# Shaping an antibody against 3-hydroxyanthranilate 3,4-dioxygenase

The target is 3-hydroxyanthranilate 3,4-dioxygenase, an iron-dependent enzyme of tryptophan breakdown.

Target sequence: MSDTQIIRSAEFIASRAWGALDIANMNGITVRLHWTNQPYTWHINDGEEVFAVMDGEVEMHYRENGEEHIVRLKSGDIFYAGIGTEHVAHPCGEARILVIEKEDSV

Starting antibody Fv: VH: EVQLVESGAEVKKPGSSVKVSCKASGGSFFNSVFSWVRQAPGQGLEWMGRIIVPELKTRYAQKFQGRVTITADESTSTAYMELSSLRSEDTAVYYCARHSENLPGIAMAYWGQGTTVTVSS VL: QSALTQPASVSGSLGQSVTISCTGTSSDVRLGRVVSWYQQHPGKAPNLMIYDTNRQSGVSNRFSGSKSGNTASLTISGLQAEDEADYYCSSLARGRKIVFGGGTKLTVL

Modelled complex:
Amino acid sequence: MSDTQIIRSAEFIASRAWGALDIANMNGITVRLHWTNQPYTWHINDGEEVFAVMDGEVEMHYRENGEEHIVRLKSGDIFYAGIGTEHVAHPCGEARILVIEKEDSV
Amino acid sequence: EVQLVESGAEVKKPGSSVKVSCKASGGSFFNSVFSWVRQAPGQGLEWMGRIIVPELKTRYAQKFQGRVTITADESTSTAYMELSSLRSEDTAVYYCARHSENLPGIAMAYWGQGTTVTVSS
Amino acid sequence: QSALTQPASVSGSLGQSVTISCTGTSSDVRLGRVVSWYQQHPGKAPNLMIYDTNRQSGVSNRFSGSKSGNTASLTISGLQAEDEADYYCSSLARGRKIVFGGGTKLTVL
């Protein structure tokens, strides 16, 4: 028996920034909904990451060819970080973000 | 300026555990990555693991998997490393290191003074 | 056993140059992404000198880093007595694990 869930992302709040609701693990691919009101940290993944803004806005900083780029992601926007993309997310106030990535990825 | 101050030296018996603390000041503790690196007498540096504080995500070197636990406490701005089932070969200096916010994510820009752990019967 | 290979020791005379190599020993370590270099004096914590090919703030321009293929190099020119130390390279291995080379003892003659 499978249990269907409806997750209303705009209502999600965690006890700390970047706290997550675990939605699914599909053969080692995790789907997690994060709440945050603080920046993450600069990091480089050795795996791919899909970063979808479900609520709020996020200023994404990423490095490409040694240069820093800044892009504003609005609700509904999706950022794809390929292997080796160095990035850090800065929420504008509060944001809810769906993250899809390999299990135990950053 | 970023500073890391580790807890004092420890003398432990085989089979016991040690928990080393690393008090951080300067910079943002929440936006930090901390590694633990050890060095046995006369030996090289050995990476044990790290914690990414925003999500408290850990990664450990295979050699220590199952014996090491790395944690962080934001309320005290302190990272911890606990090593269990101690053996004589765990005698070493244990360093905490904070990765740089402005450099490639594996560069360990700030280091604690080191904590000597001696394991003897 | 480190996945990064460094010579055990190197030496040079005051005023000369030395180069310390760091080579990946398996497909699990790829130096084309990021390599860092650390200096460690006896009894002291390591100190970051080079990240990738750039000098850390406050590091003398006598220190330079380079990389080619699966080998990174640290070059120290104009050797001074205080350069006598242990030097470690570090890089990213598969599984987002960090590795250090075995270290190189530099003796200044």

The site spans strands and loops of the target. It mixes aromatic and hydrophobic surfaces (Trp18, Tyr40, Ile44, Val106) with positive charges (Arg16, Arg32, Arg63) and negative ones (Asp46, Glu86, Glu101).

Numbering is sequential along each chain, and binder residues are marked heavy or light. Each trial makes one swap in the template, meaning the best design so far. Nothing here is measured; every structure and outcome is a prediction.

## The CDR-L1 edge

Does the light Arg33Leu variant hold onto the target as well as the start does? Yes, and it is predicted to hold even better. The arginine only grazes target Ile44, Ile83 and Gly84, and the leucine makes no lasting contact. No new interaction explains the gain, though removing a charge beside a hydrophobic patch may help. This variant becomes the template.

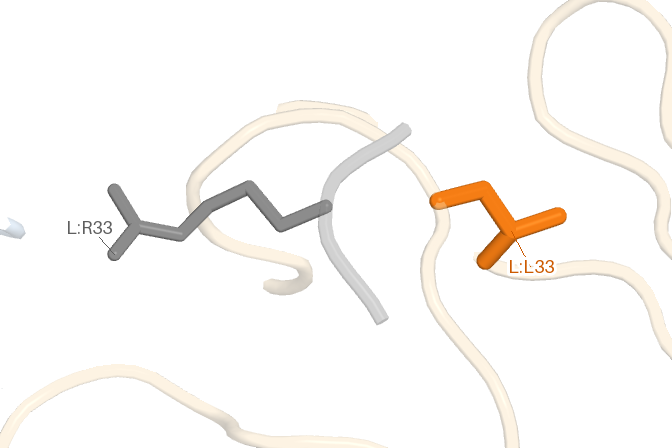
Light Arg33Leu, overlaid on the new pose with the old side chain gray and the new one orange; target residues, blue in other close-ups, are too distant to draw. Here and below, any dashes link polar atoms that lie close in one sampled model; the text follows the consensus of the predictions, so the two can differ.

Is binding stronger or weaker with light Leu31Val? Neither: it is predicted to be about equal. Neither side chain is in steady touch with the target, so shortening this one probably costs nothing at the interface. The template keeps leucine.

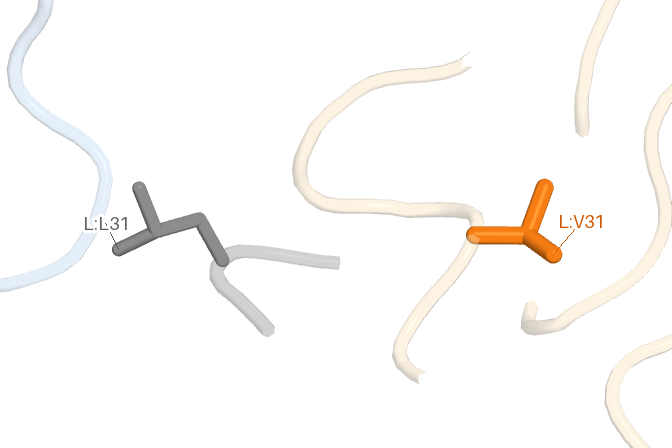
Light Leu31Val, overlaid on the new pose, with no target residue near enough to draw.

## The heavy loops around target Trp18 and Tyr40

Could you say whether heavy Phe30Trp favors binding? It is predicted to be highly unfavorable. The phenylalanine nestles against target Arg16, Ala17, Trp18 and Gln38, whereas the tryptophan variant cannot be placed reliably on the target. The larger ring may fit this spot poorly, and phenylalanine stays.

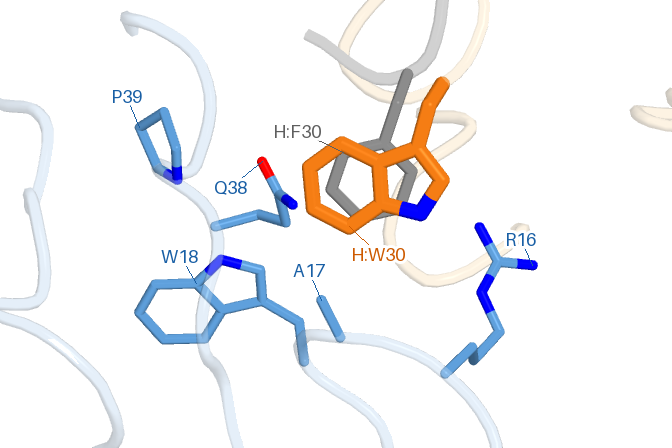
Heavy Phe30Trp beside target Arg16, Ala17, Trp18, Gln38 and Pro39.

How does heavy Glu55Phe change binding? It severely erodes predicted binding. The glutamate forms a salt bridge with target Arg32, hydrogen-bonds to Tyr40 and rests against His34 and Tyr40. With phenylalanine, no dependable arrangement of the complex emerges. A nonpolar ring supplies neither the charge nor the hydrogen bond, which probably accounts for the loss. Glutamate stays.

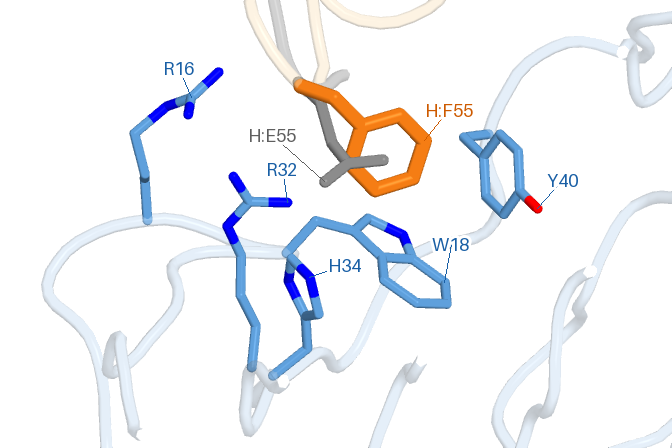
Heavy Glu55Phe with target Arg16, Trp18, Arg32, His34 and Tyr40.

## CDR-L3 and the target's Asp46 loop

Does light Arg96Asn give better affinity than the template has? Yes, predicted affinity is better. The arginine lies against target Asn45, Asp46 and Val106 and forms a salt bridge with Asp46. Asparagine still touches Asp46 and Val106 and adds a hydrogen bond to the backbone of target Ile44, while heavy Arg59 takes over the salt bridge. The short amide may therefore add a bond without leaving the acid unpaired. The swap joins the template.

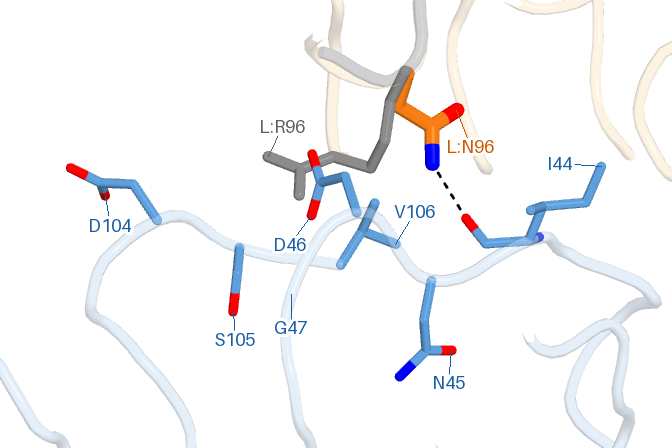
Light Arg96Asn among target Ile44, Asn45, Asp46 and Val106.

## CDR-H1 along the target backbone

What does heavy Phe30Trp do on this updated template? It impairs predicted binding. Tryptophan retains the phenylalanine's contacts with target Ala17 and Gln38 but gives up Arg16 and Trp18. Hydrogen bonds also vanish between heavy Asn31 and the backbone of target Pro39 and Tyr40, and between the heavy Glu101 backbone and target Trp42. The extra bulk seems to unsettle its surroundings, and the swap is dropped.

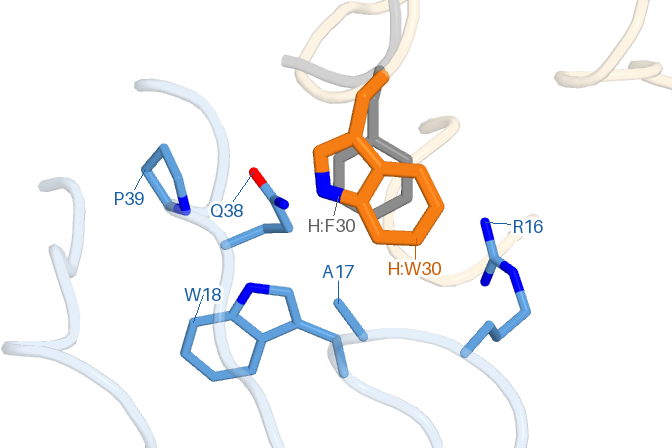
Heavy Phe30Trp with target Arg16, Ala17, Trp18, Gln38 and Pro39.

Does the heavy Asn31Arg variant hold on as well as the template? Yes, its modelled hold is better. Both residues hydrogen-bond to the backbone of target Tyr40 and use their own backbone to bond with Thr41. Arginine trades the hydrogen bond to target Pro39 for packing against it, which its long side chain may suit. Arginine is carried forward.

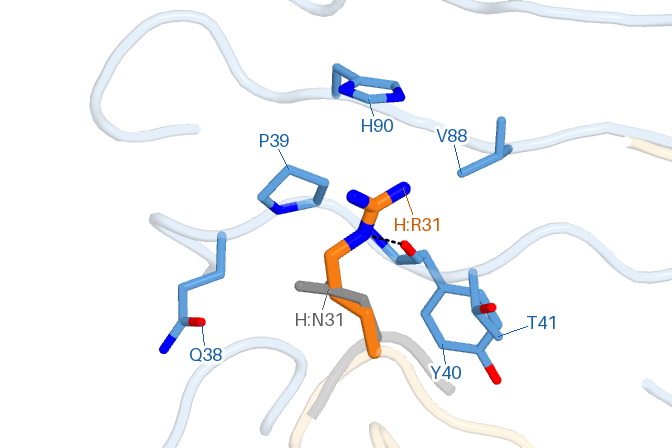
Heavy Asn31Arg near target Pro39, Tyr40, Thr41, Val88 and His90.

## Charged and hydrophobic patches across the site

Stronger or weaker: which describes binding after heavy Lys57Leu? Far weaker, by prediction. Although the lysine sits near the like charge of target Arg32, it pairs with target Glu101, hydrogen-bonds to the Ser105 backbone and leans on Val106. The leucine variant has no trustworthy placement, suggesting that hydrophobic bulk cannot replace those polar links. Lysine stays.

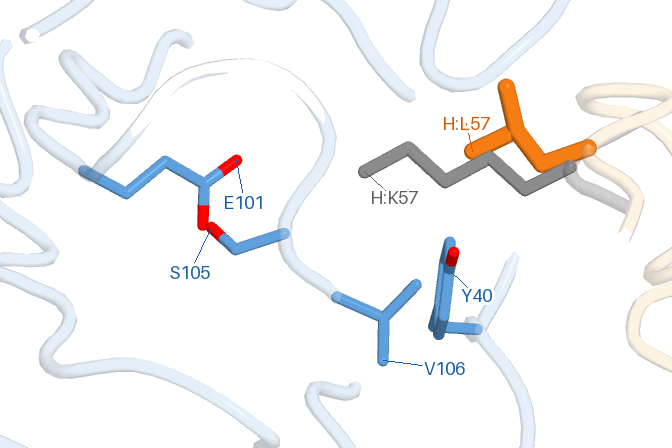
Heavy Lys57Leu, overlaid on the earlier pose, with target Tyr40, Glu101, Ser105 and Val106.

Would you call light Leu92Asp a favorable change? No, the prediction is unfavorable. Both side chains at this CDR-L3 position touch target Ile44. Aspartate, however, brings a charge against a hydrocarbon surface, probably shedding water with little in return. The template keeps leucine.

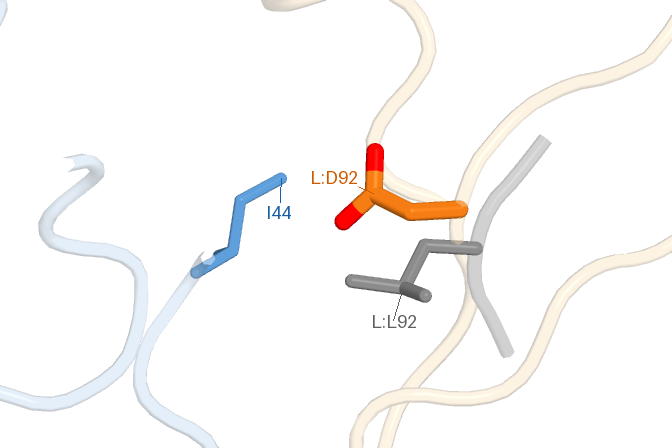
Light Leu92Asp next to target Ile44.

How does heavy Arg31Ser change binding? It leaves predicted binding about as it is. Serine preserves the bonds to target Tyr40 and Thr41 and replaces packing on Pro39 with a hydrogen bond to its backbone. Asparagine makes those same bonds, so the contacts alone do not explain why arginine beats asparagine yet ties with serine. Arginine remains.

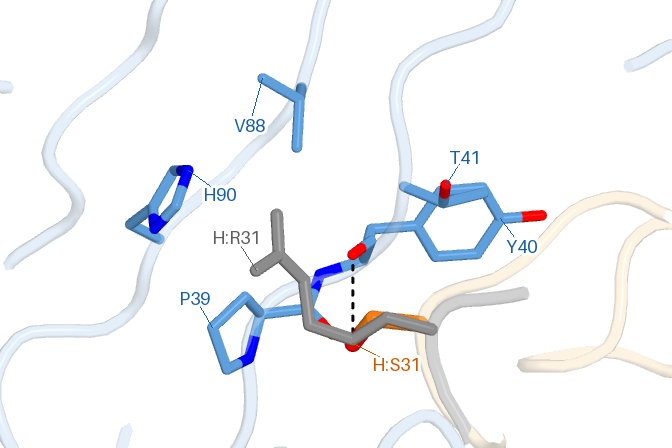
Heavy Arg31Ser near target Pro39, Tyr40, Thr41, Val88 and His90.

Does heavy Ile52Asp give better affinity than the template has? No, computed affinity is poorer. This CDR-H2 isoleucine rests on target Tyr40, while aspartate merely brushes Val106. Heavy Pro54 and heavy Lys57 lose some packing, and heavy Arg59 leaves target Asp46 for new contacts with Asp104 and Ser105. Light Arg30 reaches target Asp46, but these gains apparently cannot offset the losses. Isoleucine stays.

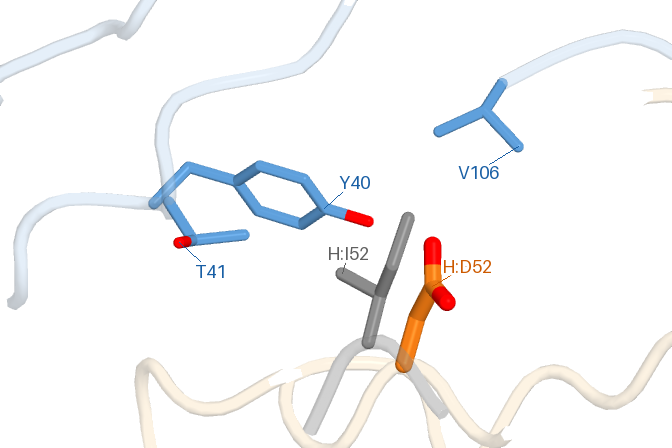
Heavy Ile52Asp with target Tyr40, Thr41 and Val106.

Briefly, what does heavy Phe30Gln do to binding? It is predicted to impair it greatly. The ring's packing against target Arg16, Ala17, Trp18 and Gln38 gives way to glancing contacts. Together with the tryptophan trials, this suggests a spot that prefers a nonpolar ring of modest size. Phenylalanine is retained.

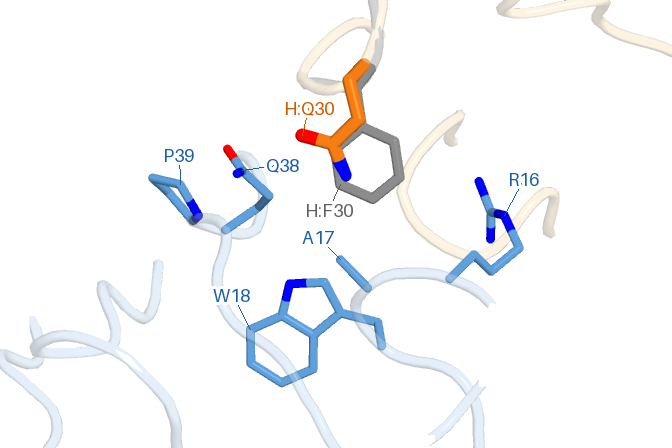
Heavy Phe30Gln beside target Arg16, Ala17, Trp18, Gln38 and Pro39.

Does the heavy Arg59Thr variant hold on as well as before? Yes, about as well in the prediction. Threonine loses the arginine's salt bridge to target Asp46 and its bond to the Asp104 backbone. Elsewhere, heavy Lys57 exchanges target Glu101 for the Glu103 backbone, and light Asn96 releases target Ile44 and Asp46. New packing, of heavy Glu55 on target His34 and light Leu33 on target Ile83, may compensate. The template is unchanged.

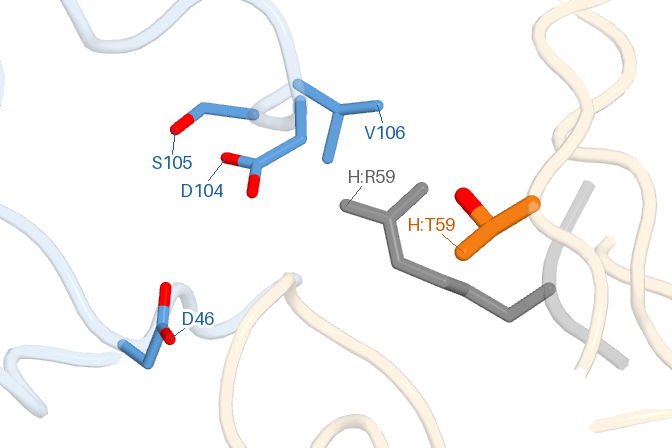
Heavy Arg59Thr with target Asp46, Asp104, Ser105 and Val106.

## Around CDR-L2 and CDR-H3

Which word fits binding with light Asp52Gly, stronger or weaker? Weaker, as modelled. The CDR-L2 aspartate forms a salt bridge with target Arg63, while glycine makes no stable contact. A hydrogen bond from the heavy Gly105 backbone to target Glu86 also disappears. Both losses plausibly matter, and aspartate stays.

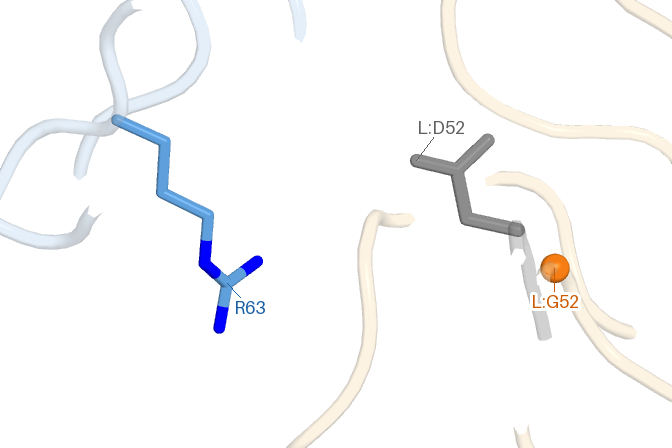
Light Asp52Gly beside target Arg63.

Could you say whether heavy His99Asn is favorable? Yes, it is predicted to favor binding. This CDR-H3 histidine has no settled contact, whereas the smaller asparagine hydrogen-bonds to target Thr41. Heavy Pro54 gains packing on target Trp18, and heavy Arg59 trades target Asp46 for added contacts with Glu103 and Asp104. Heavy Phe30 loses touch with target Arg16, as does heavy Lys57 with target Val106. The new bond probably contributes, though the wider shift may too. The swap enters the template.

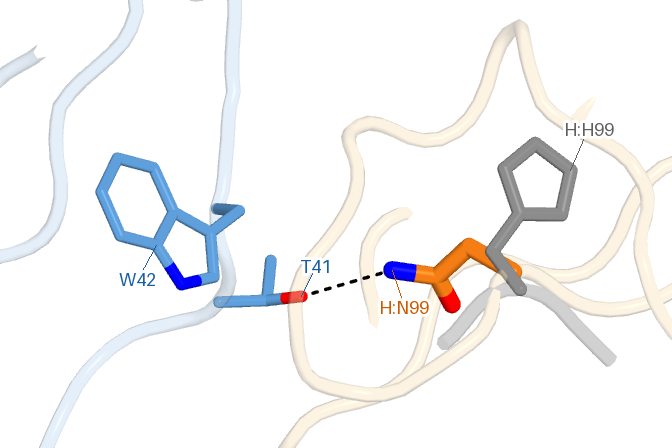
Heavy His99Asn with target Thr41 and Trp42.

Does light Tyr51Glu improve on the template's affinity? No, expected affinity is poorer. This framework tyrosine lies against target Glu86 and hydrogen-bonds to it. Glutamate instead puts two negative charges close together, where they probably repel, and heavy Pro54 loses its contact with target Trp18. Tyrosine stays.

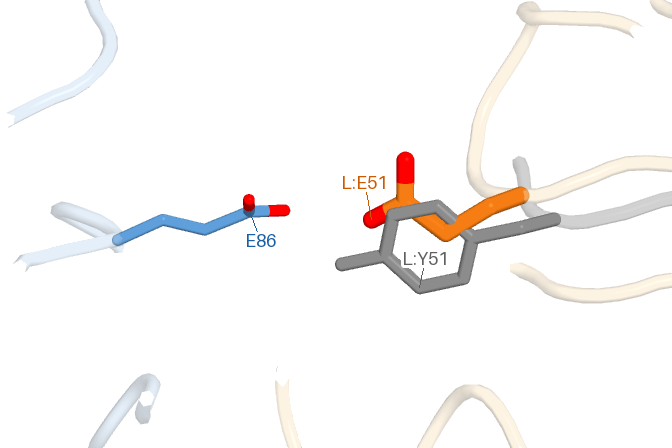
Light Tyr51Glu next to target Glu86.

## The whole interface

The best design combines light Arg33Leu, light Arg96Asn, heavy Asn31Arg and heavy His99Asn. It is predicted to bind far better than the start, with a confidently modelled interface.

Its sequence: VH: EVQLVESGAEVKKPGSSVKVSCKASGGSFFRSVFSWVRQAPGQGLEWMGRIIVPELKTRYAQKFQGRVTITADESTSTAYMELSSLRSEDTAVYYCARNSENLPGIAMAYWGQGTTVTVSS VL: QSALTQPASVSGSLGQSVTISCTGTSSDVRLGLVVSWYQQHPGKAPNLMIYDTNRQSGVSNRFSGSKSGNTASLTISGLQAEDEADYYCSSLARGNKIVFGGGTKLTVL

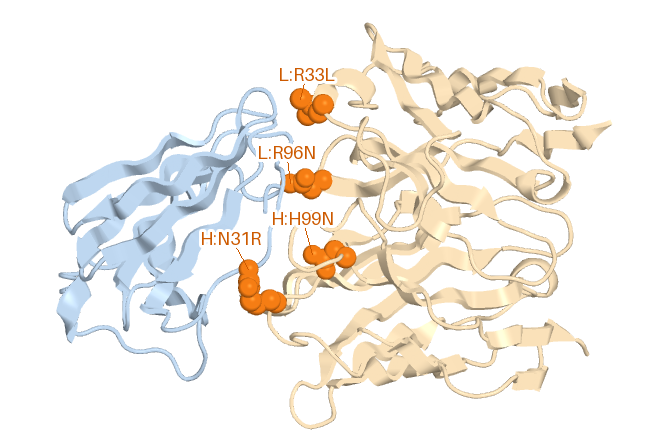
The final complex, with the target pale blue, the binder pale orange and the side chains that differ from the start as orange spheres.

The predictions favor well-fitted nonpolar side chains at heavy Phe30, against target Trp18; at heavy Ile52, against target Tyr40; and at light Leu92, against target Ile44. They also prefer leucine to arginine at light 33, which in the final complex rests on target Ile83 and Gly84.

Around these patches, they favor matched polar partners: heavy Glu55 for target Arg32, heavy Lys57 for the target's Glu101 region, light Asp52 for target Arg63 and light Tyr51 for target Glu86. Short amides suit light 96 and heavy 99, although light Asn96 retains only its packing on target Val106 in the final complex. There is more freedom at heavy 31 (arginine or serine), heavy 59 (arginine or threonine) and light 31 (leucine or valine).

The predictions argue against enlarging heavy Phe30 or making it polar, stripping the charge from heavy Glu55, heavy Lys57 or light Asp52, and placing acids at heavy 52, light 92 or light 51.